The target is a Ycf48/Hcf136-like (photosystem II assembly factor) domain-containing protein from Bdelloidea: MTIHFIWIQNSSTRGSNVLIEKGDGRQARVRNGETDGVNWEVPRWTSGQRLIVNNNGPRIWFVDRDNALLVSTDEGNSWHHYMAIRGGDRYGMMIRDDGVAFQKL

The starting binder is a nanobody, numbered sequentially rather than by an antibody scheme: QVQLVESGGGLVQAGGSLRLSCAASGYTSSIFNMGWYRQAPGKERELVAGIIIRKGITYYADSVKGRFTISRDNAKNTVYLQMNSLKPEDTAVYYCAALDRRDLEVRYWGQGTQVTVSS

Computed backbone of the complex, before any changes:
């Protein structure tokens, strides 16, 4: 079991909306200033799926590997530690001008 | 600053219902979401339910989904937790919590209200 994110808040000023793709065909499009409810597990490394955030610019990819959320800004060519996670924890995703943050619920 | 005051706890038989209330006061305009957490003796405090104040988006722990309902009254800065079909394992101190949009963890806690479910 990995973490879930429950809602997506677009607080960015860069564009009119953000597209988030879960990697299994599910996606959300969240307008500037809006919050949309979801209930998505972050993809595990072994699934081959990645969570992709497109905020009118370079895509930011996330994946769960070994109790850590990893991030890539080069379409999966390199991965960096973003934060430690514990399976079953729930988060809100916050899209901001300085990147993506997760509010632990 | 924000102050949170819970009410509505008590003793109830299994299968019964309780309604908790949490009134927020102070600088409440910064609050993004509010919620209920609980802590049973010897256990960590855990999320029960939460709500995004402006959008009304709700979220629940799996253990309470379908039995508990969180709601709000915008006019009073108050959230409610309707707890139905209560079980002994729901016995805990229930805490109201609030976060602003910049918080990565809960910023404000209430004092807690005891809920005891007898078999």
């Amino acid at each position: 079991m990995t973490i879930h994110f429950i809602w997506i808040q677009n607080s960015s000023t860069r564009g009119s909306n953000v597209l988030i793709e879960k990697g299994d065909g599910r996606q959300a499009r969240v307008r500037n200033g809006e919050t949309d409810g979801v209930n998505w597990e972050v993809p595990r490394w072994t699934s081959g799926q990645r969570l992709i955030v497109n905020n009118n610019g370079p895509r930011i990819w996330f994946v769960d590997r070994d109790n850590a959320l990893l991030v890539s800004t080069d379409e999966g060519n390199s991965w960096h530690h973003y934060m430690a996670i514990r399976g079953g924890d729930r988060y809100g995703m916050m899209i901001r001008d300085d990147g993506v943050a997760f509010q632990k619920l | 600053q924000v102050q949170l005051v819970e009410s509505g706890g008590g003793l109830v038989q299994a299968g019964g219902s309780l309604r908790l209330s949490c009134a927020a006061s102070g600088y409440t305009s910064s609050i993004f979401n509010m919620g209920w957490y609980r802590q049973a003796p010897g256990k960590e405090r855990e999320l029960v339910a939460g709500i995004i104040i402006r959008k009304g988006i709700t979220y629940y722990a799996d253990s309470v989904k379908g039995r508990f309902t969180i709601s709000r009254d915008n006019a009073k800065n108050t959230v409610y937790l309707q707890m139905n079909s209560l079980k002994p394992e729901d016995t805990a101190v229930y805490y109201c919590a609030a976060l602003d949009r910049r918080d990565l963890e809960v910023r404000y806690w209430g004092q807690g209200t005891q809920v005891t479910v007898s078999s």

The nanobody initially sits on target strand residues including Trp7, Gln9, Thr35 to Gly37, Gln103 and Lys104, along with Ile6 and Leu105 in loops. All three CDRs and part of the framework make contact. Every structure and effect described here is a computed prediction, not a measurement.

## Position 107

The first mutant changes arginine 107 to lysine in CDR3, where the arginine has no consistent contact with the target. It ranks far worse than the starting design, our baseline, and the model cannot place it with confidence. The contacts offer no explanation.

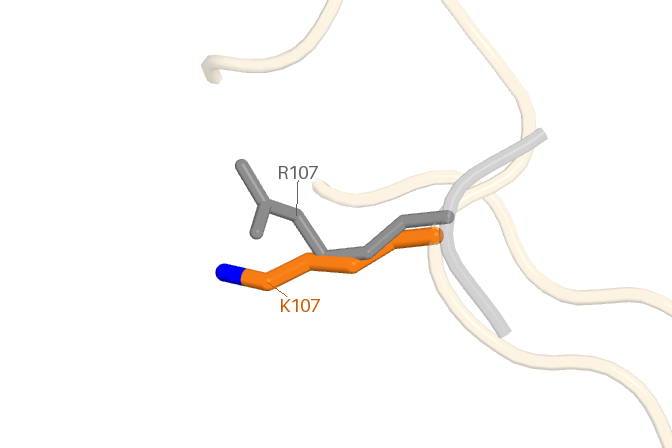
Arginine 107 to lysine, overlaid on the baseline pose with the old side chain gray and the new one orange; target residues, blue in these views, are too distant to appear. Here and below, any dashes link polar atoms that lie close in one sampled model; the text goes by what most predictions agree on, which may be fewer bonds.

## Position 105

Next is glutamate 105 to serine, at a CDR3 residue that only grazes target Lys104. Predicted binding is much weaker, with no reliable pose. So faint a contact hardly accounts for the drop.

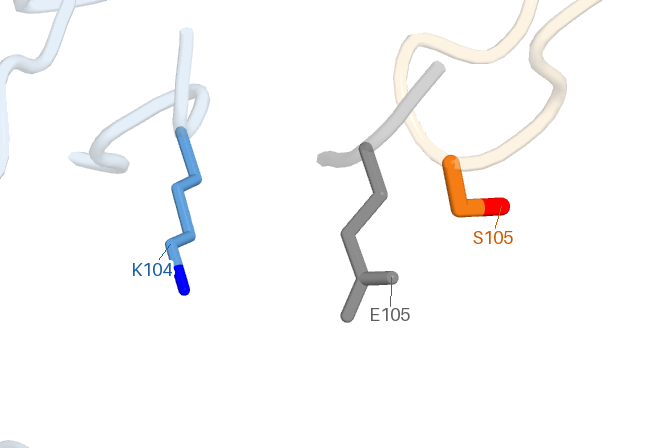
Glutamate 105 to serine, overlaid on the baseline pose beside target Lys104.

## Position 33

In CDR1, we swap asparagine 33 to lysine. The asparagine hydrogen-bonds to target Gln103. The modelled interaction gets far weaker and the pose becomes uncertain. A long, charged side chain probably fits poorly where a short amide made the bond.

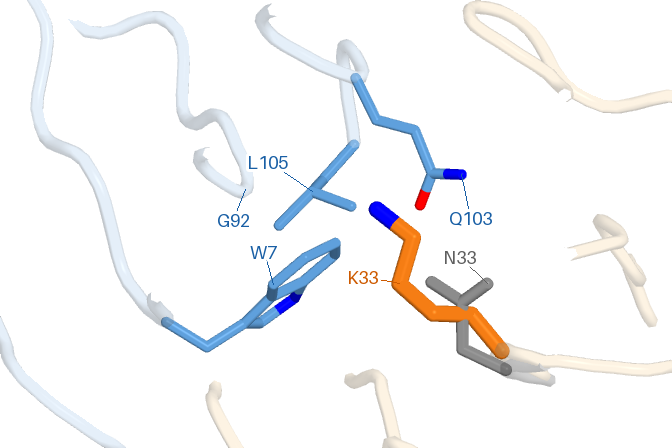
Asparagine 33 to lysine, overlaid on the baseline pose with target Trp7, Gln103 and Leu105.

## Position 32

This mutant takes phenylalanine 32 to leucine, removing a CDR1 ring that rests against target Trp7 and Gln9. It ranks far worse, and no convincing complex emerges. Leucine is still hydrophobic, but may be unable to replace a broad, flat face beside the tryptophan.

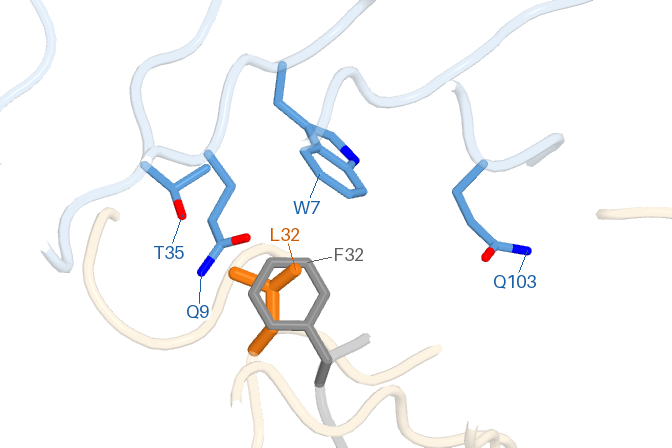
Phenylalanine 32 to leucine, with target Trp7, Gln9, Thr35 and Gln103.

## Position 55

Now we change lysine 55 to leucine in CDR2. The lysine lies along target Glu34 and forms a salt bridge with it. Predicted binding falls sharply, leaving no dependable pose. The likely cost is the charge pair, which leucine cannot make.

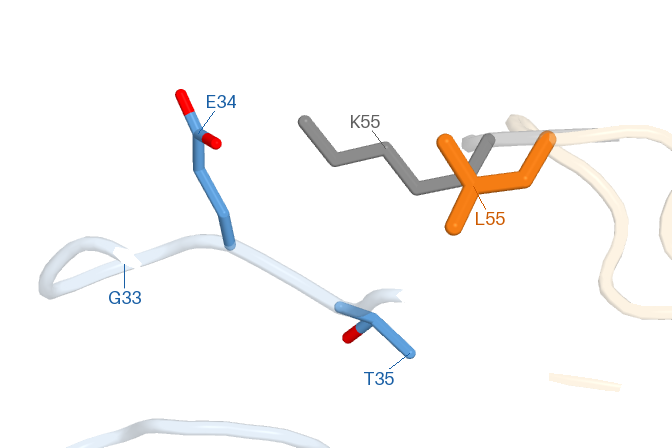
Lysine 55 to leucine, near target Gly33, Glu34 and Thr35.

## Position 102

Arginine 102 to serine shortens a CDR3 residue that just brushes target Met94. The ranking is essentially unchanged, and we keep the baseline. The serine lightly touches target Met94 and Arg96, while binder Lys55 stops packing against target Glu34. The arginine apparently contributes little here.

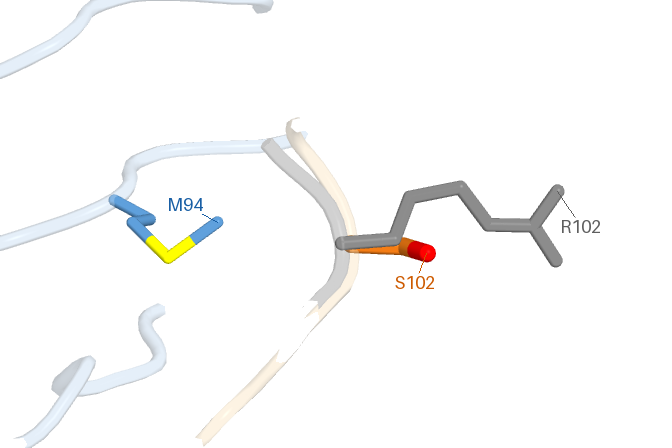
Arginine 102 to serine, beside target Met94.

## Positions 32, 52 and 57

Three swaps come together: phenylalanine 32 to leucine, isoleucine 52 to leucine and isoleucine 57 to valine. On the target, the phenylalanine touches Trp7 and Gln9, the first isoleucine Trp7, and the second Thr35 to Gly37. The mutant ranks far worse and has no trustworthy pose. Leucine at 32 was enough to do this alone, so we learn little about the two CDR2 swaps.

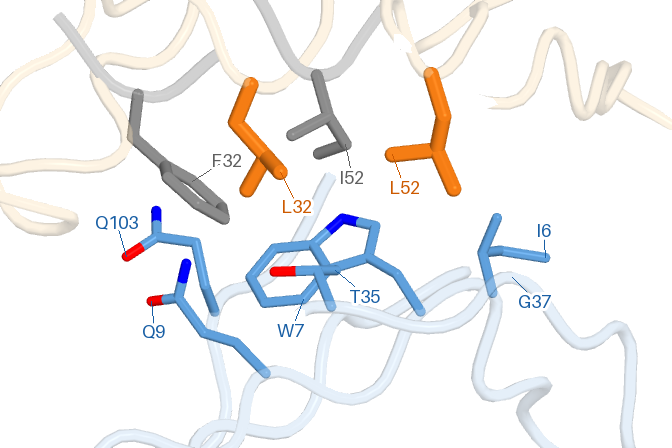
Phenylalanine 32 to leucine and isoleucine 52 to leucine, with target Ile6, Trp7, Gln9 and Thr35.

## Positions 52, 57 and 104

Here we combine isoleucine 52 to leucine, isoleucine 57 to methionine and leucine 104 to proline. The isoleucines cover target Trp7 and Thr35 to Gly37, respectively, and the CDR3 leucine shares a main-chain hydrogen bond with target Lys104. The modelled interaction gets stronger, and this mutant becomes the baseline.

The nanobody shifts on the surface. Its Leu52 stays on target Trp7, and Met57 reaches target Ile6, Gly37 and Val38. Its Pro104 lies against target Gln9 and Met94, with a backbone hydrogen bond to Gln103. Binder Asn33 switches its hydrogen bond from target Gln103 to Trp7, and binder Phe32 trades target Gln9 for Thr35. In the framework, Leu47 gains contact with target Arg90, while Glu44 loses its salt bridge to target Arg86. A flexible methionine and a loop-stiffening proline could both favor this seating, but this mutant cannot apportion the credit.

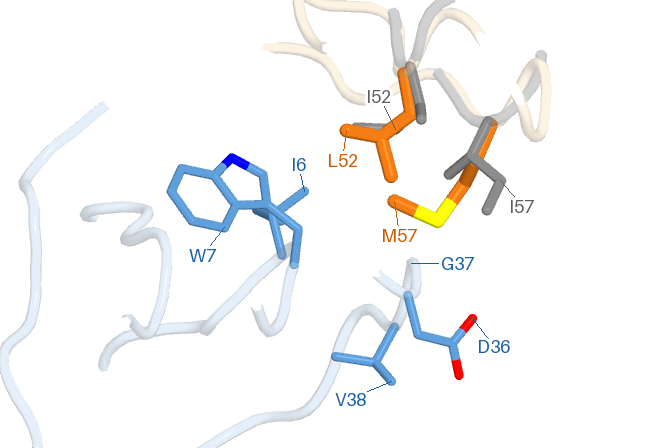
Isoleucine 57 to methionine and isoleucine 52 to leucine, with the old binder overlaid on the new pose beside target Ile6, Trp7, Gly37 and Val38.

## Position 59

We swap tyrosine 59 to glutamate, at a CDR2 position that leans on target Ile6 and Leu105. Predicted binding is far weaker, and the model settles on no clear pose. A carboxylate is probably a poor partner for two aliphatic side chains.

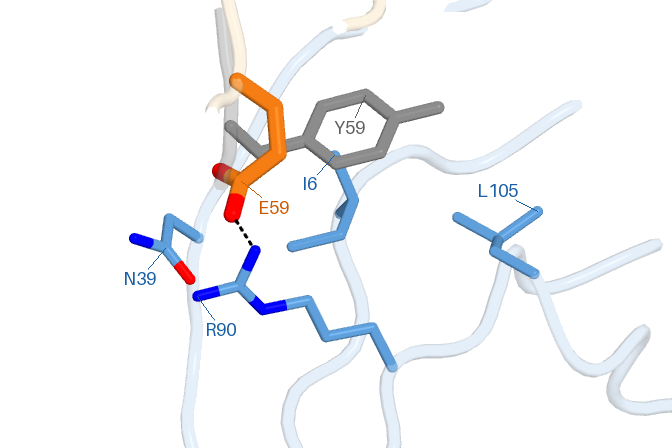
Tyrosine 59 to glutamate, with target Ile6, Asn39, Arg90 and Leu105.

## Position 107 again

Arginine 107 to lysine returns on the current baseline, where the arginine hydrogen-bonds to the backbone of target Lys104. This time the mutant ranks better, and we carry it forward. The lysine keeps that bond and also packs against target Leu105. The shifted pose seems to bring this position within useful reach, which may be why the same swap fares so differently.

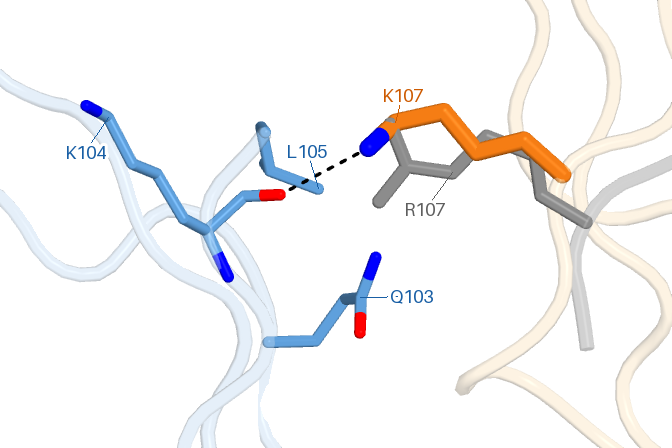
Arginine 107 to lysine, with target Gln103, Lys104 and Leu105.

## Positions 32, 59 and 101

This mutant carries phenylalanine 32 to histidine, tyrosine 59 to phenylalanine and arginine 101 to glutamine. On the target, the phenylalanine contacts Trp7 and Thr35, the tyrosine contacts Ile6 and Leu105, and the arginine's backbone bonds to Gln9. The modelled interaction gets much weaker, and no firm pose remains. A smaller, more polar ring at 32 is a plausible cause, given the leucine result, but none of these swaps is tested alone.

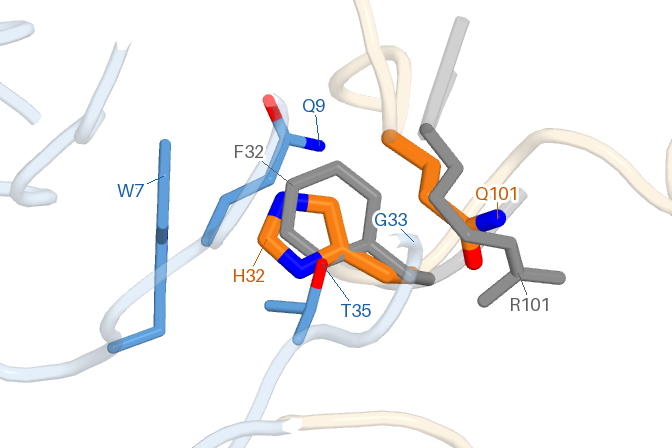
Phenylalanine 32 to histidine and arginine 101 to glutamine, overlaid on the baseline pose with target Trp7, Gln9 and Thr35.

## Position 105 again

We revisit glutamate 105 to serine. The glutamate now packs against target Met94 and forms a salt bridge with Arg96. Predicted binding is stronger, so the serine joins the baseline. It only skims target Met94 and Gln103, and the contacts do not explain a gain that sacrifices a salt bridge. As at 107, the effect depends on the surrounding design.

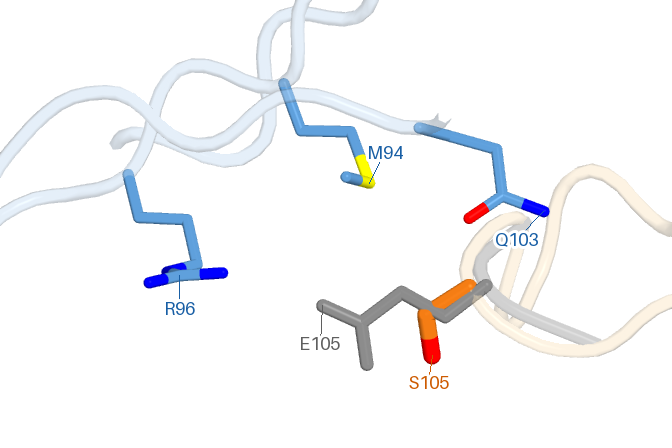
Glutamate 105 to serine, with target Met94, Arg96 and Gln103.

## Positions 52, 55 and 101

Three aromatics go in: leucine 52 to phenylalanine, lysine 55 to phenylalanine and arginine 101 to tyrosine. The leucine touches target Trp7, the lysine now pairs with target Asp36, and the arginine's backbone bonds to target Gln9. The mutant ranks far worse.

Binder Phe52 spreads over target Trp7 and Thr35 to Gly37, Phe55 meets target Gly37, and Tyr101 keeps the backbone bond. But the salt bridge is gone, as is the bond from binder Asn33 to target Trp7. The added packing probably fails to repay these polar losses, though no single swap can be blamed.

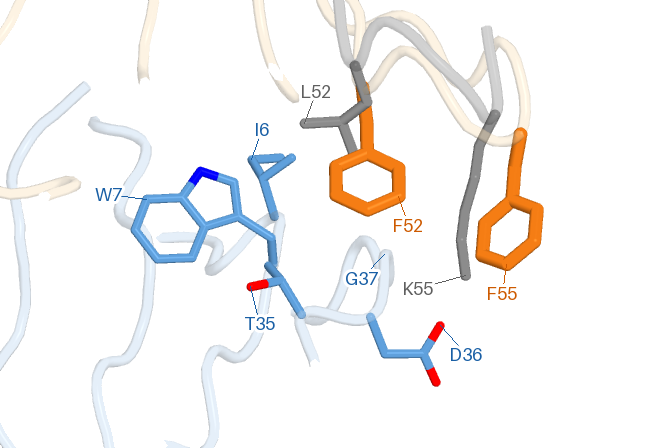
Leucine 52 to phenylalanine and lysine 55 to phenylalanine, with target Ile6, Trp7 and Thr35 to Gly37.

## Position 104

Proline 104 to leucine restores the original residue. The proline nestles against target Trp7, Gln9 and Met94, and its backbone bonds to Gln103. Predicted binding becomes much weaker.

The leucine still touches target Gln9 and Met94 but loses Trp7 and the Gln103 bond. Binder Arg101 also lets go of target Gln9, and binder Lys107 no longer packs on target Leu105. This isolates the proline as important in the current design, probably because its ring holds CDR3 in a shape that supports several contacts.

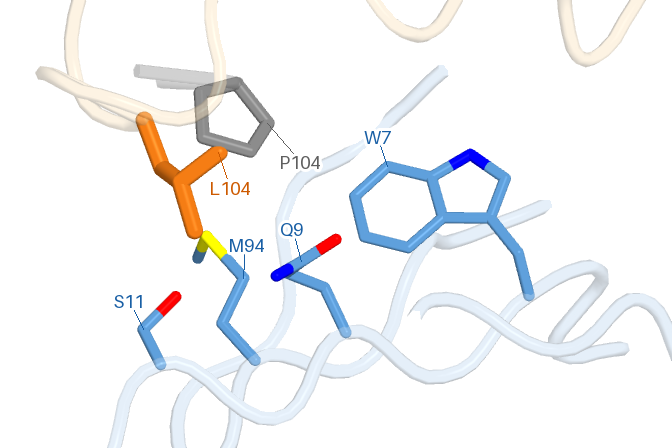
Proline 104 to leucine, with target Trp7, Gln9, Ser11 and Met94.

## Position 33 again

Asparagine 33 to aspartate alters the residue that now hydrogen-bonds to target Trp7. The mutant ranks far worse and cannot be placed reliably. Aspartate has nearly the same shape, which points to its charge or its missing donor group. Together with the lysine result, this suggests a need for a neutral polar side chain.

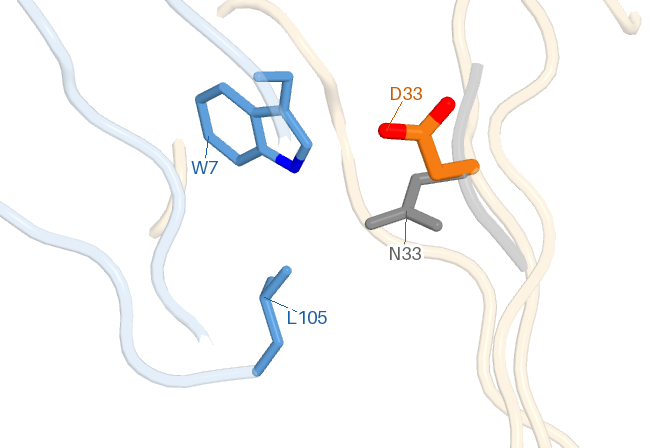
Asparagine 33 to aspartate, overlaid on the baseline pose with target Trp7 and Leu105.

## Position 52

We change leucine 52 to threonine, shrinking a side chain that sits against target Trp7. The modelled interaction gets weaker. The threonine leaves Trp7 and makes only glancing contact with target Ile6 and Gly37. Binder Lys55 gains packing and a hydrogen bond to the backbone of target Gly37, but binder Asn33 loses its bond to Trp7. Threonine is likely too short and polar to cover the tryptophan.

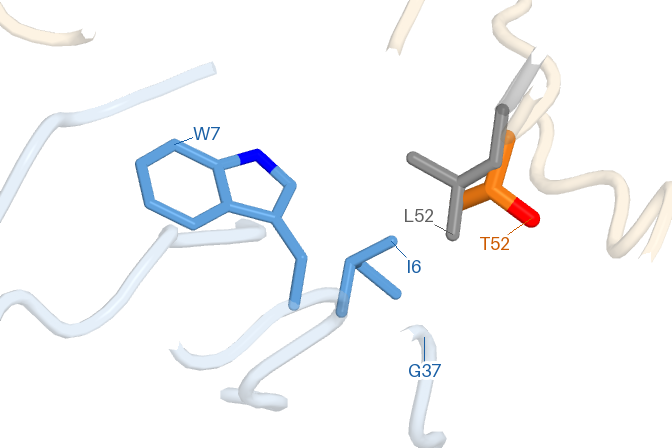
Leucine 52 to threonine, with target Ile6, Trp7 and Gly37.

## Position 104 again

Proline 104 to asparagine puts an amide in place of the ring that contacts target Trp7, Gln9 and Met94, at the residue whose backbone bonds to Gln103. Predicted binding is far weaker.

Of those partners the asparagine keeps only Met94, adding a hydrogen bond to target Arg96. Binder Phe32 regains target Gln9, but binder Asn33 loses its bond to target Trp7, and binder Lys107 comes off target Leu105. With both nonpolar and polar replacements ranking far worse, proline's compact, rigid shape seems to be what counts.

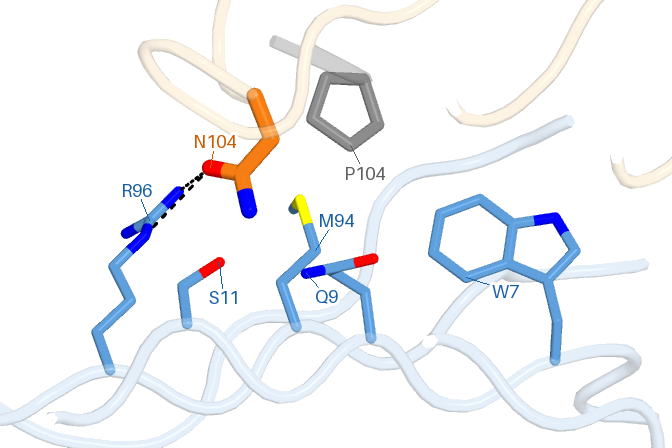
Proline 104 to asparagine, with target Trp7, Gln9, Met94 and Arg96.

## What the target wants

The best design carries Leu52, Met57, Pro104, Ser105 and Lys107: QVQLVESGGGLVQAGGSLRLSCAASGYTSSIFNMGWYRQAPGKERELVAGILIRKGMTYYADSVKGRFTISRDNAKNTVYLQMNSLKPEDTAVYYCAALDRRDPSVKYWGQGTQVTVSS

It ranks far better than the start, and its interface is predicted with confidence.

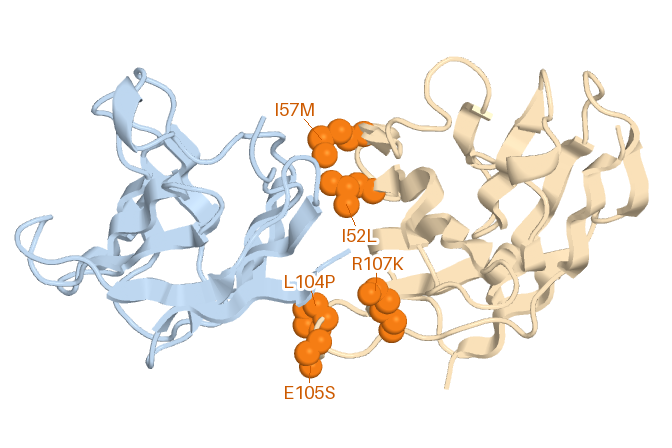
The final complex, with the target pale blue, the binder pale orange and the side chains that differ from the start as orange spheres.

The predictions favor a binder built around target Trp7. That means a hydrophobic aromatic at binder position 32, a neutral hydrogen-bonding asparagine at 33, a leucine-sized hydrophobe at 52 and proline at 104, with Leu99 also touching the tryptophan. Target Ile6, Val38 and Leu105 form a second nonpolar area, covered by binder Met57, Tyr59, Tyr37 and Leu47.

Around these, the modelled interface pairs binder Lys55 with target Asp36, and uses the backbones of binder Tyr60, Arg101 and Pro104 to bond to target Arg90, Gln9 and Gln103, respectively. Serine at binder 105 and lysine at 107 are favored only in the design with the shifted pose.

The predictions argue against a charge of either sign at 33, an acid at 59, a small polar residue at 52, and replacing the ring at 32, the lysine at 55 or the proline at 104. New contacts, even salt bridges, are no guarantee of a better rank, especially when the hold on target Trp7 loosens.